Binder design against a Flavobacteriaceae transglycosylase SLT domain-containing protein

Target sequence: MKLQSIPSQPKTISFANEKVPLDKYYVQERLDRELLVNTFWHSNTILVLKRSKKYFPIIEPILSKNGIPDDFKYLAVIESGLIHVKSPAGAEGFWQFMPQTAREYGLEVNADVDERLHLIKSTESAAAYLKYAYEVFGNWTLAAASYNAGMQRIQSAMNKQKAKSYYDLFLNEETSRYMHRLLANKVDF

Starting minibinder sequence: MKDYTGLTREEIREFLRESYKKAKEQEKTGEDTEEEREAFRDFMRHMDEDEAYDILREVMEENQ

Folding the sequences together gives this model.
């Protein structure tokens, strides 16, 4: 069944058991806009959903084993659409690691081998990154945002703006949309 | 590099109509058309949020 209208937002939603403040109009509006975008290109949403039937059974146990909330599977969805893709900047695979970050988190990346293309190993490395980010922030939503913006940028924004919540931070457009993109996919799946 | 500044409401609508046509073609073929989809997302990123999303809704409603 093709989705011809924008899905209604649920009354409540969480990310990694952290409440999303839907009582704030700008949060509602940003989520609604990401839901609209997914509905506009519904054929891609269906394609990614189909891929998730194949790949979530592989990703989910690895996240669970490493103590990473299940919702982080949607991070792979927004990073790659669950296919091996290389960004113009050189990020690669389901989890879109840059080469240097990949090596830092235990992946072999050189002229002969690129373990960013190894789903199991790259998922374990993503889990290691997220576990460390949670140690830094004490908050899963901020840990997720740091995957997009880098931990230092998020820390700097929190300090300069004196804010503890992702939803209260003024960040660049890409990072401000990031969590809302992730949530829209959680709603659609 | 595309220049999205100064587009009229009708020019925005025409771009979004072509994007929607591409999305519908993907439905028929089942092929991932990442390039066209990324062009759409890039366009939406560079547009005035309120106006672009209003026109996007209008284009979807036109789809009969």
């Amino acid at each position: 069944m093709k989705l011809q209208s924008i899905p209604s937002q649920p009354k409540t939603i969480s990310f990694a058991n952290e409440k999303v403040p839907l009582d704030k109009y700008y949060v509602q509006e940003r989520l609604d806009r990401e839901l609209l975008v997914n509905t506009f290109w519904h054929s891609n949403t269906i394609l990614v959903l189909k891929r998730s039937k194949k790949y979530f059974p592989i990703i989910e146990p690895i996240l669970s084993k490493n103590g990473i909330p299940d919702d982080f599977k949607y991070l792979a969805v927004i990073e790659s659409g669950l296919i091996h893709v290389k960004s113009p900047a050189g990020a690669e695979g389901f989890w879109q690691f840059m080469p240097q970050t990949a090596r830092e988190y235990g992946l072999e990346v050189n002229a002969d081998v690129d373990e960013r293309l190894h789903l199991i190993k790259s998922t374990e490395s993503a889990a290691a990154y997220l576990k460390y980010a949670y140690e830094v922030f004490g908050n899963w939503t901020l840990a997720a945002a740091s995957y997009n913006a880098g931990m230092q940028r998020i820390q700097s924004a929190m300090n300069k703006q004196k804010a503890k919540s992702y939803y209260d931070l003024f960040l660049n457009e890409e990072t401000s949309r990031y969590m809302h993109r992730l949530l829209a996919n959680k709603v659609d799946f | 590099m595309k220049d999205y500044t100064g587009l009229t409401r009708e020019e925005i609508r025409e771009f979004l109509r072509e994007s929607y046509k591409k999305a519908k073609e993907q439905e028929k073929t089942g092929e991932d058309t990442e390039e066209e989809r990324e062009a759409f997302r890039d366009f939406m990123r560079h547009m005035d949020e309120d106006e672009a999303y209003d026109i996007l809704r209008e284009v979807m409603e036109e789809n009969q």

All structures and binding effects described here came from computation, and none was measured.

The first round combined K22E and Q26E in the binder's first helix. After these substitutions, the predicted affinity was lower than that of the starting design. Lys22 had rested against target Trp41, while Gln26 had hydrogen-bonded to target Trp41 and Ser43. The variant could not be placed reliably on the target. Two new carboxylates may have been a poor match for this uncharged patch, although their effects could not be separated. Both were dropped.

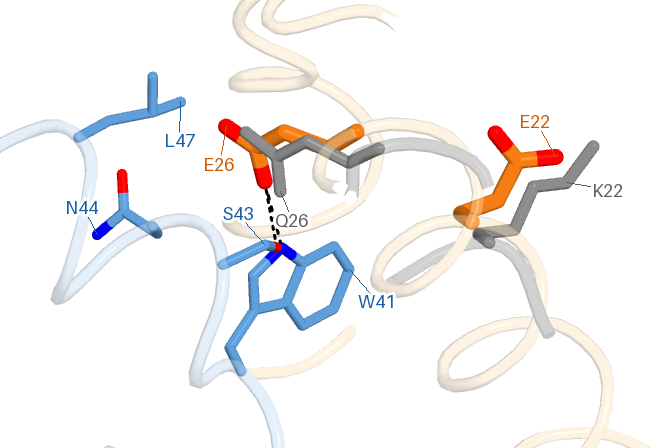
K22E and Q26E near target Trp41, Ser43, Asn44 and Leu47, with old side chains in gray, new ones in orange and target residues in blue. In every panel, a dashed line is a polar contact in that particular model; the text counts only contacts that most of the models share.

Round two made R45Q in the second helix, and the computed binding call was essentially no change. Arg45 had sat close to the similarly charged target Arg177, whereas the neutral glutamine lay against target Glu173. Elsewhere, binder Arg41 gained a hydrogen bond to target Asn38 and binder Asp32 left target Leu47. Removing the repulsion seemed to count for little overall, and the starting design stayed in place.

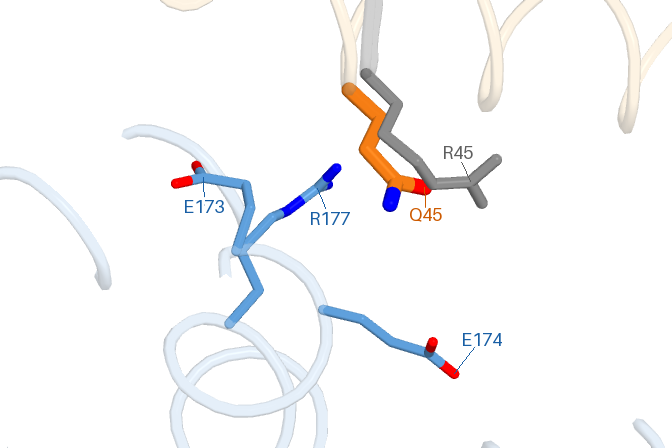
R45Q with target Glu173, Glu174 and Arg177.

Round three paired R45E with Y53L, in the third helix. According to the structural model, they left binding about the same. Glu45 formed a salt bridge with target Arg177 and touched target Arg33, but also came near the negative target Glu173. Position 53 traded contact with target Arg33 for target Leu36. As the binder shifted, its Gln26 moved from target Trp41 to Asn44, and its Asp50 lost a salt bridge to target Arg33. Gains and losses may have cancelled, and neither substitution was kept.

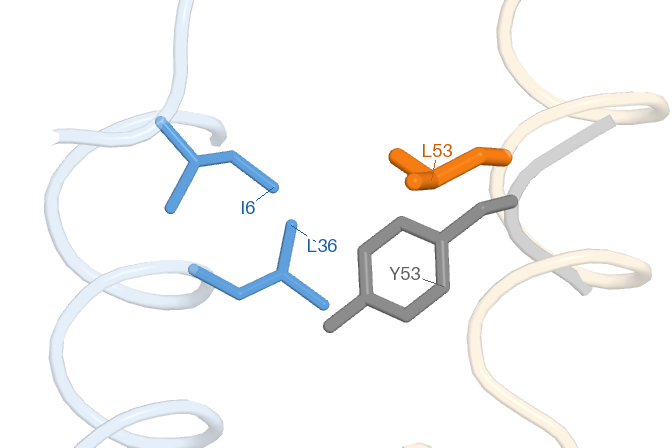
Y53L with target Ile6 and Leu36, the old binder laid onto the new pose.

Round four made E49F in the loop between the second and third helices. Computationally, this binder bound far more favorably than the starting design. Glu49 had only grazed target Arg33, but the phenylalanine lay against both Arg33 and Asp32 of the target. An aromatic ring can cover the aliphatic parts of charged side chains and interact with an arginine's positive charge. The binder also shifted, with Gln26 and Asp50 changing contacts as in round three. Since those changes had brought no net gain there, the ring was the likelier explanation. This became the best design so far.

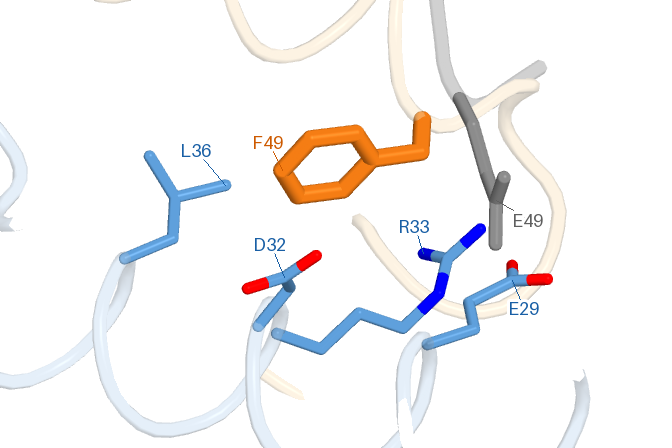
E49F with target Glu29, Asp32, Arg33 and Leu36, the old binder laid onto the new pose.

Round five added Q26N and R37Q, in the first and second helices. Introduced into this binder, they were a large setback for predicted binding. Gln26 had touched target Ser43, Asn44 and Leu47 and hydrogen-bonded to Asn44, while the shorter asparagine hardly reached Ser43. Gln37 kept the arginine's hydrogen bond to target Asn44 but not its packing against Trp41 and Asn44. The pose moved, and binder Lys22 and Thr33 also left target Trp41. Side-chain reach probably mattered at one or both positions, and the pair was discarded.

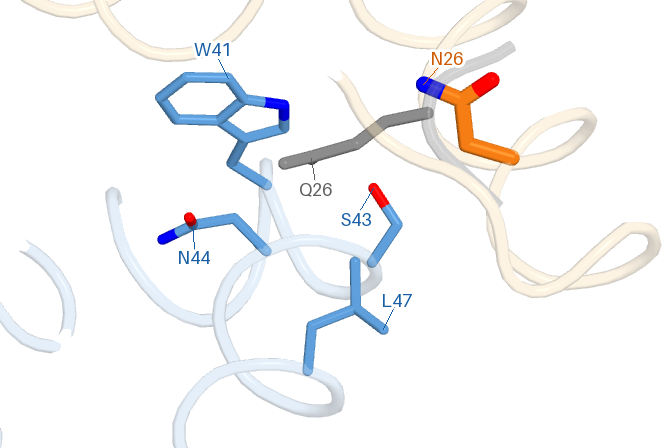
Q26N with target Trp41, Ser43, Asn44 and Leu47.

Round six made G30L in the loop after the first helix. The expected effect on affinity was strongly detrimental. Gly30 had made only glancing contact with target Leu47 and Arg51, and with leucine there the model found no convincing binding arrangement. The loop may have needed a backbone shape that glycine adopts easily, or lacked room for a side chain. Glycine was retained.

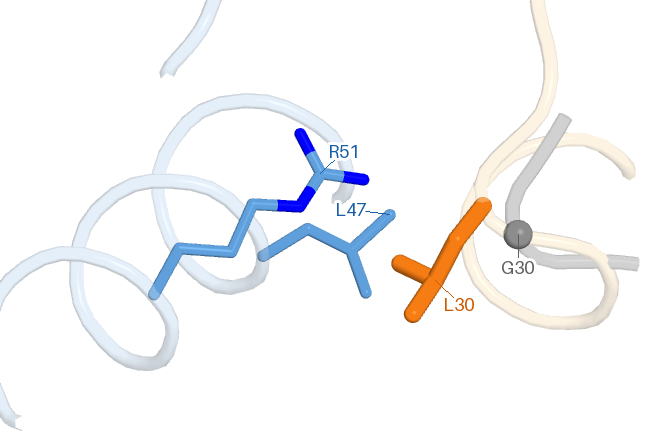
G30L with target Leu47 and Arg51, the variant laid onto the earlier design's pose.

In round seven, after L56R in the third helix, the predicted affinity was much lower. Leu56 had nestled against target Leu36 and Phe40, and the arginine variant had no dependable placement. Burying a charge against these hydrophobic residues would be costly, which probably explained the loss. The substitution was not kept.

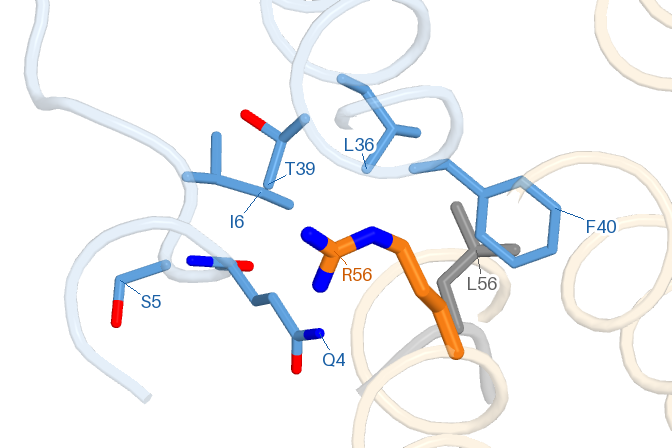
L56R with target Gln4, Ser5, Ile6, Leu36, Thr39 and Phe40, the variant laid onto the earlier design's pose.

Round eight combined R37F and R41G in the second helix, and the computed binding call was a large loss. Arg37 had contacted target Trp41 and hydrogen-bonded to target Asn44. Arg41 had formed a salt bridge with target Glu34 and lain against target Val37, Arg177 and Arg181, despite sharing the last two residues' charge. The variant's position on the target was uncertain. Phenylalanine could not supply the hydrogen bond, and glycine removed a whole side chain and tends to weaken helices, so either could have been responsible. Both arginines stayed.

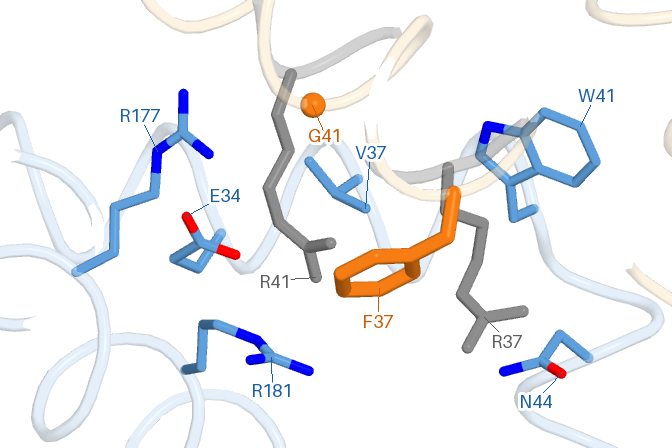
R37F and R41G with target Glu34, Val37, Trp41, Asn44, Arg177 and Arg181, the variant laid onto the earlier design's pose.

Round nine tried K22I and R45K. According to the structural model, they greatly decreased binding. Lys22 had leaned on target Trp41 and Arg45 on target Glu173, and each replacement kept only a faint contact with that partner. Binder Arg41 also drew away from target Arg177 and Arg181, and binder Asp42 lost its salt bridge to target Arg177. This loosening may have outweighed new contacts from binder Ser19 and Tyr53, but it could not be assigned to either substitution alone. Neither was carried forward.

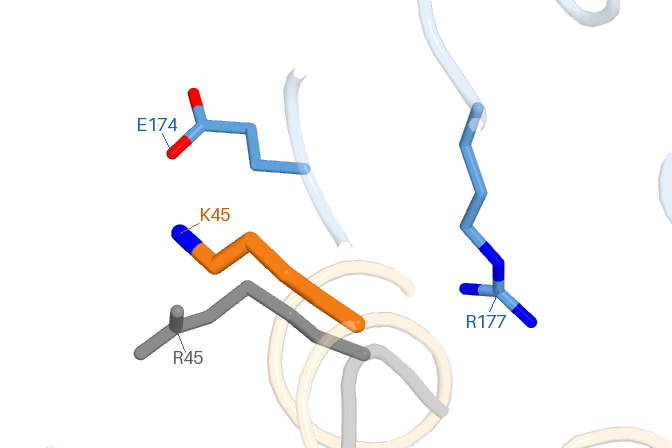
R45K with target Glu174 and Arg177, the old binder laid onto the new pose.

Round ten made A23V in the first helix and E36F in the second. Computationally, the binder carrying both bound more favorably than the best design so far. Both positions had already touched target Trp41. Val23 extended its contact to target His42, and Phe36 put a ring beside Trp41 in place of a carboxylate. The pose shifted, restoring the salt bridge from binder Asp50 to target Arg33, while binder Lys22 left target Trp41 and Gln26 lost contacts with target Asn44. More nonpolar surface around the tryptophan was a plausible cause, though neither substitution was tested alone. Both were carried forward with E49F.

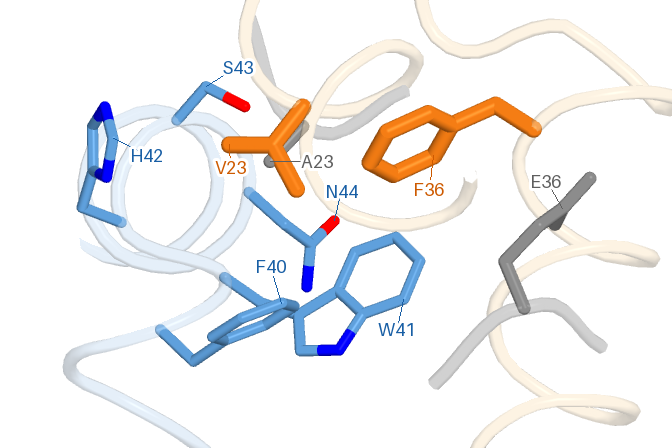
A23V and E36F with target Phe40, Trp41, His42, Ser43 and Asn44.

Round eleven introduced E27D into the first helix, and it was a major setback for predicted binding. Glu27 had both touched and hydrogen-bonded to target His42. Aspartate still touched the histidine but lost the bond, and binder Met44 gained contact with target Val37. With the charge unchanged, the loss suggested that glutamate's extra methylene was needed to position the carboxylate. Glu27 remained.

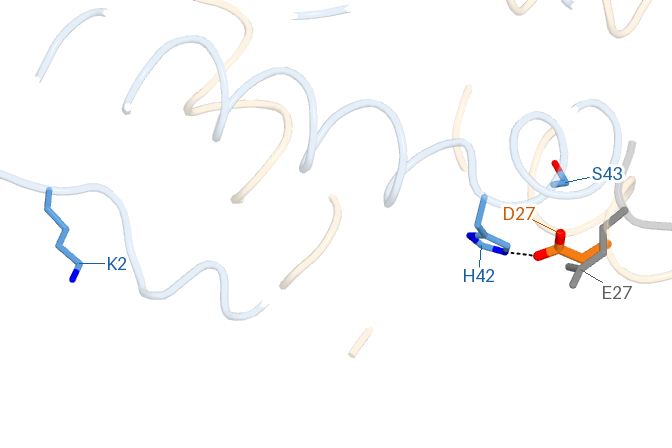
E27D with target Lys2, His42 and Ser43.

Round twelve made F40L in the binder's second helix. The expected effect on affinity was highly detrimental. Leucine still met target Trp41, as phenylalanine had, but the binder moved. Its Tyr20 and Val23 came off target His42 and its Phe36 came off target Trp41, which new contacts from Glu27 and Met44 apparently did not offset. A flat ring may have supported the surrounding packing in a way that a branched side chain could not. The substitution was dropped.

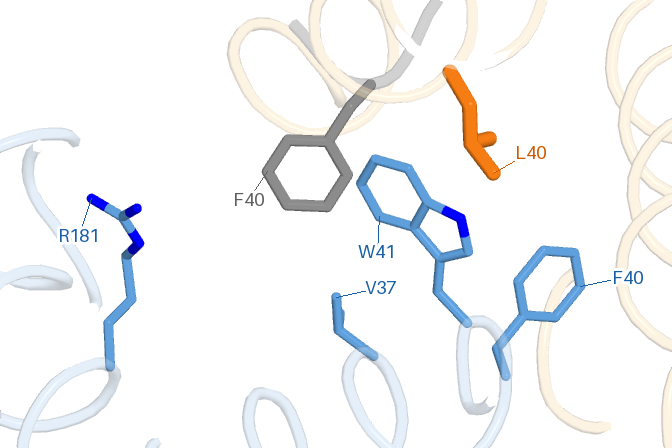
F40L with target Val37, Phe40, Trp41 and Arg181.

In round thirteen, after F40A and F43H in the same helix, the predicted affinity was far lower. Binder Phe40 had lain against target Trp41, while binder Phe43 had made no consistent target contact. No trustworthy complex emerged for the variant. Alanine may have left a gap beside the tryptophan, and histidine at position 43 may have disturbed the binder's own packing. The two effects could not be told apart, and neither substitution was kept.

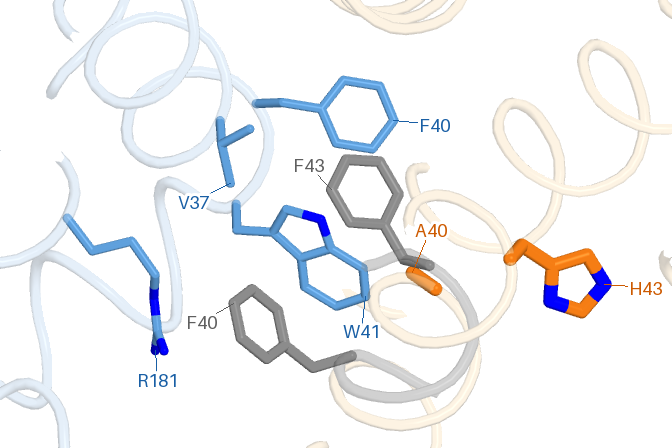
F40A and F43H with target Val37, Phe40, Trp41 and Arg181, the variant laid onto the earlier design's pose.

Round fourteen made F40H, and the computed binding call was a gain. Histidine preserved the contact with target Trp41 and also reached target Asn44, forming a hydrogen bond that phenylalanine could not. Binder Phe36 spread onto target Ser43 and Leu47, and binder Asp50 moved away from the negative target Glu29, although binder Arg37 approached the positive target Arg51. Together with the leucine and alanine variants, this suggested that the position suited a flat ring, especially one with a polar edge. The variant became the best design so far.

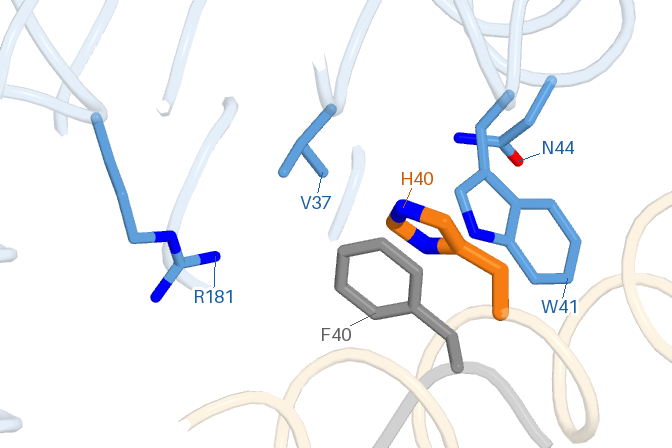
F40H with target Val37, Trp41, Asn44 and Arg181.

Round fifteen tried L56E. According to the structural model, it sharply decreased binding. Leu56 had still been seated against target Leu36 and Phe40, and with glutamate the model could not settle on a pose. Since arginine had fared similarly, this hydrophobic patch appeared to reject charge of either sign. Leucine was retained.

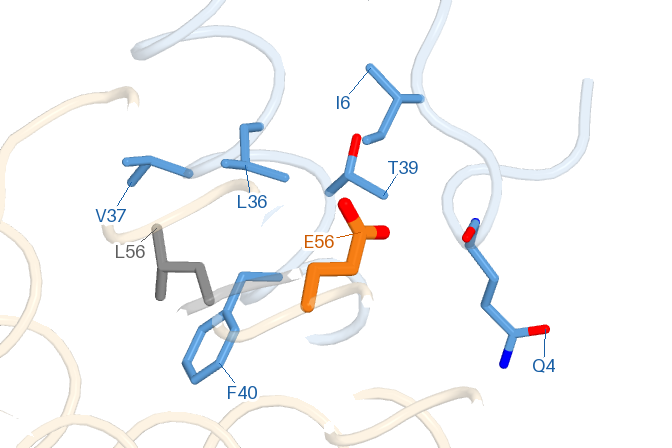
L56E with target Gln4, Ile6, Leu36, Val37, Thr39 and Phe40, the variant laid onto the earlier design's pose.

The best design overall was the one from round fourteen, carrying A23V, E36F, F40H and E49F. It had a confidently modelled interface and was predicted to bind far better than the starting design.

Final sequence: MKDYTGLTREEIREFLRESYKKVKEQEKTGEDTEEFREAHRDFMRHMDFDEAYDILREVMEENQ

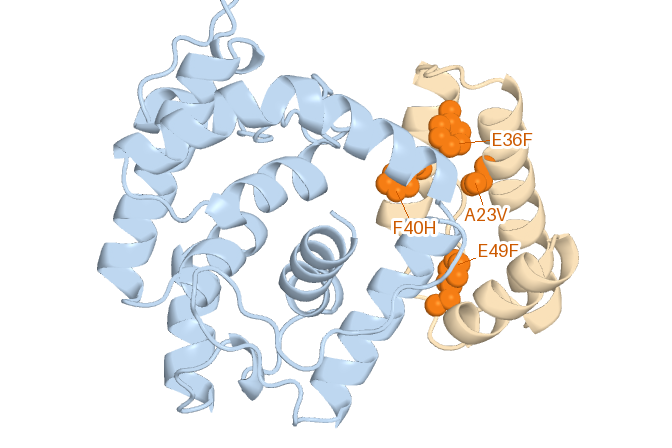
The final complex, with the target in pale blue, the binder in pale orange and side chains that differ from the start as orange spheres.

The predictions favored a binder that enclosed the target's adjacent Phe40 and Trp41. Binder Leu16, Ser19, Tyr20, Phe43, Leu56, Val59 and Met60 surrounded target Phe40, with Leu56 and Met60 also covering target Leu36. Target Trp41 was best served by a small hydrophobic residue at binder position 23 and rings at 36 and 40, with His40 also bonding to target Asn44. Beside this core, the predictions favored long polar side chains: binder Gln26 at target Ser43 and Glu27 at target His42. Phenylalanine at binder position 49 brought a large predicted gain when it met target Arg33, but it was not among the final model's contacts, so its eventual role was unclear.

The changes to avoid, by these predictions, were charge at binder position 56, leucine in place of the ring at 40, a shorter acid at 27 and bulk at Gly30. Replacing binder Lys22, Gln26, Arg37 or Arg41 also went badly, though each was only tested in a pair. Neutralizing or reversing the charge at binder position 45, the latter alongside Y53L, offered no predicted benefit.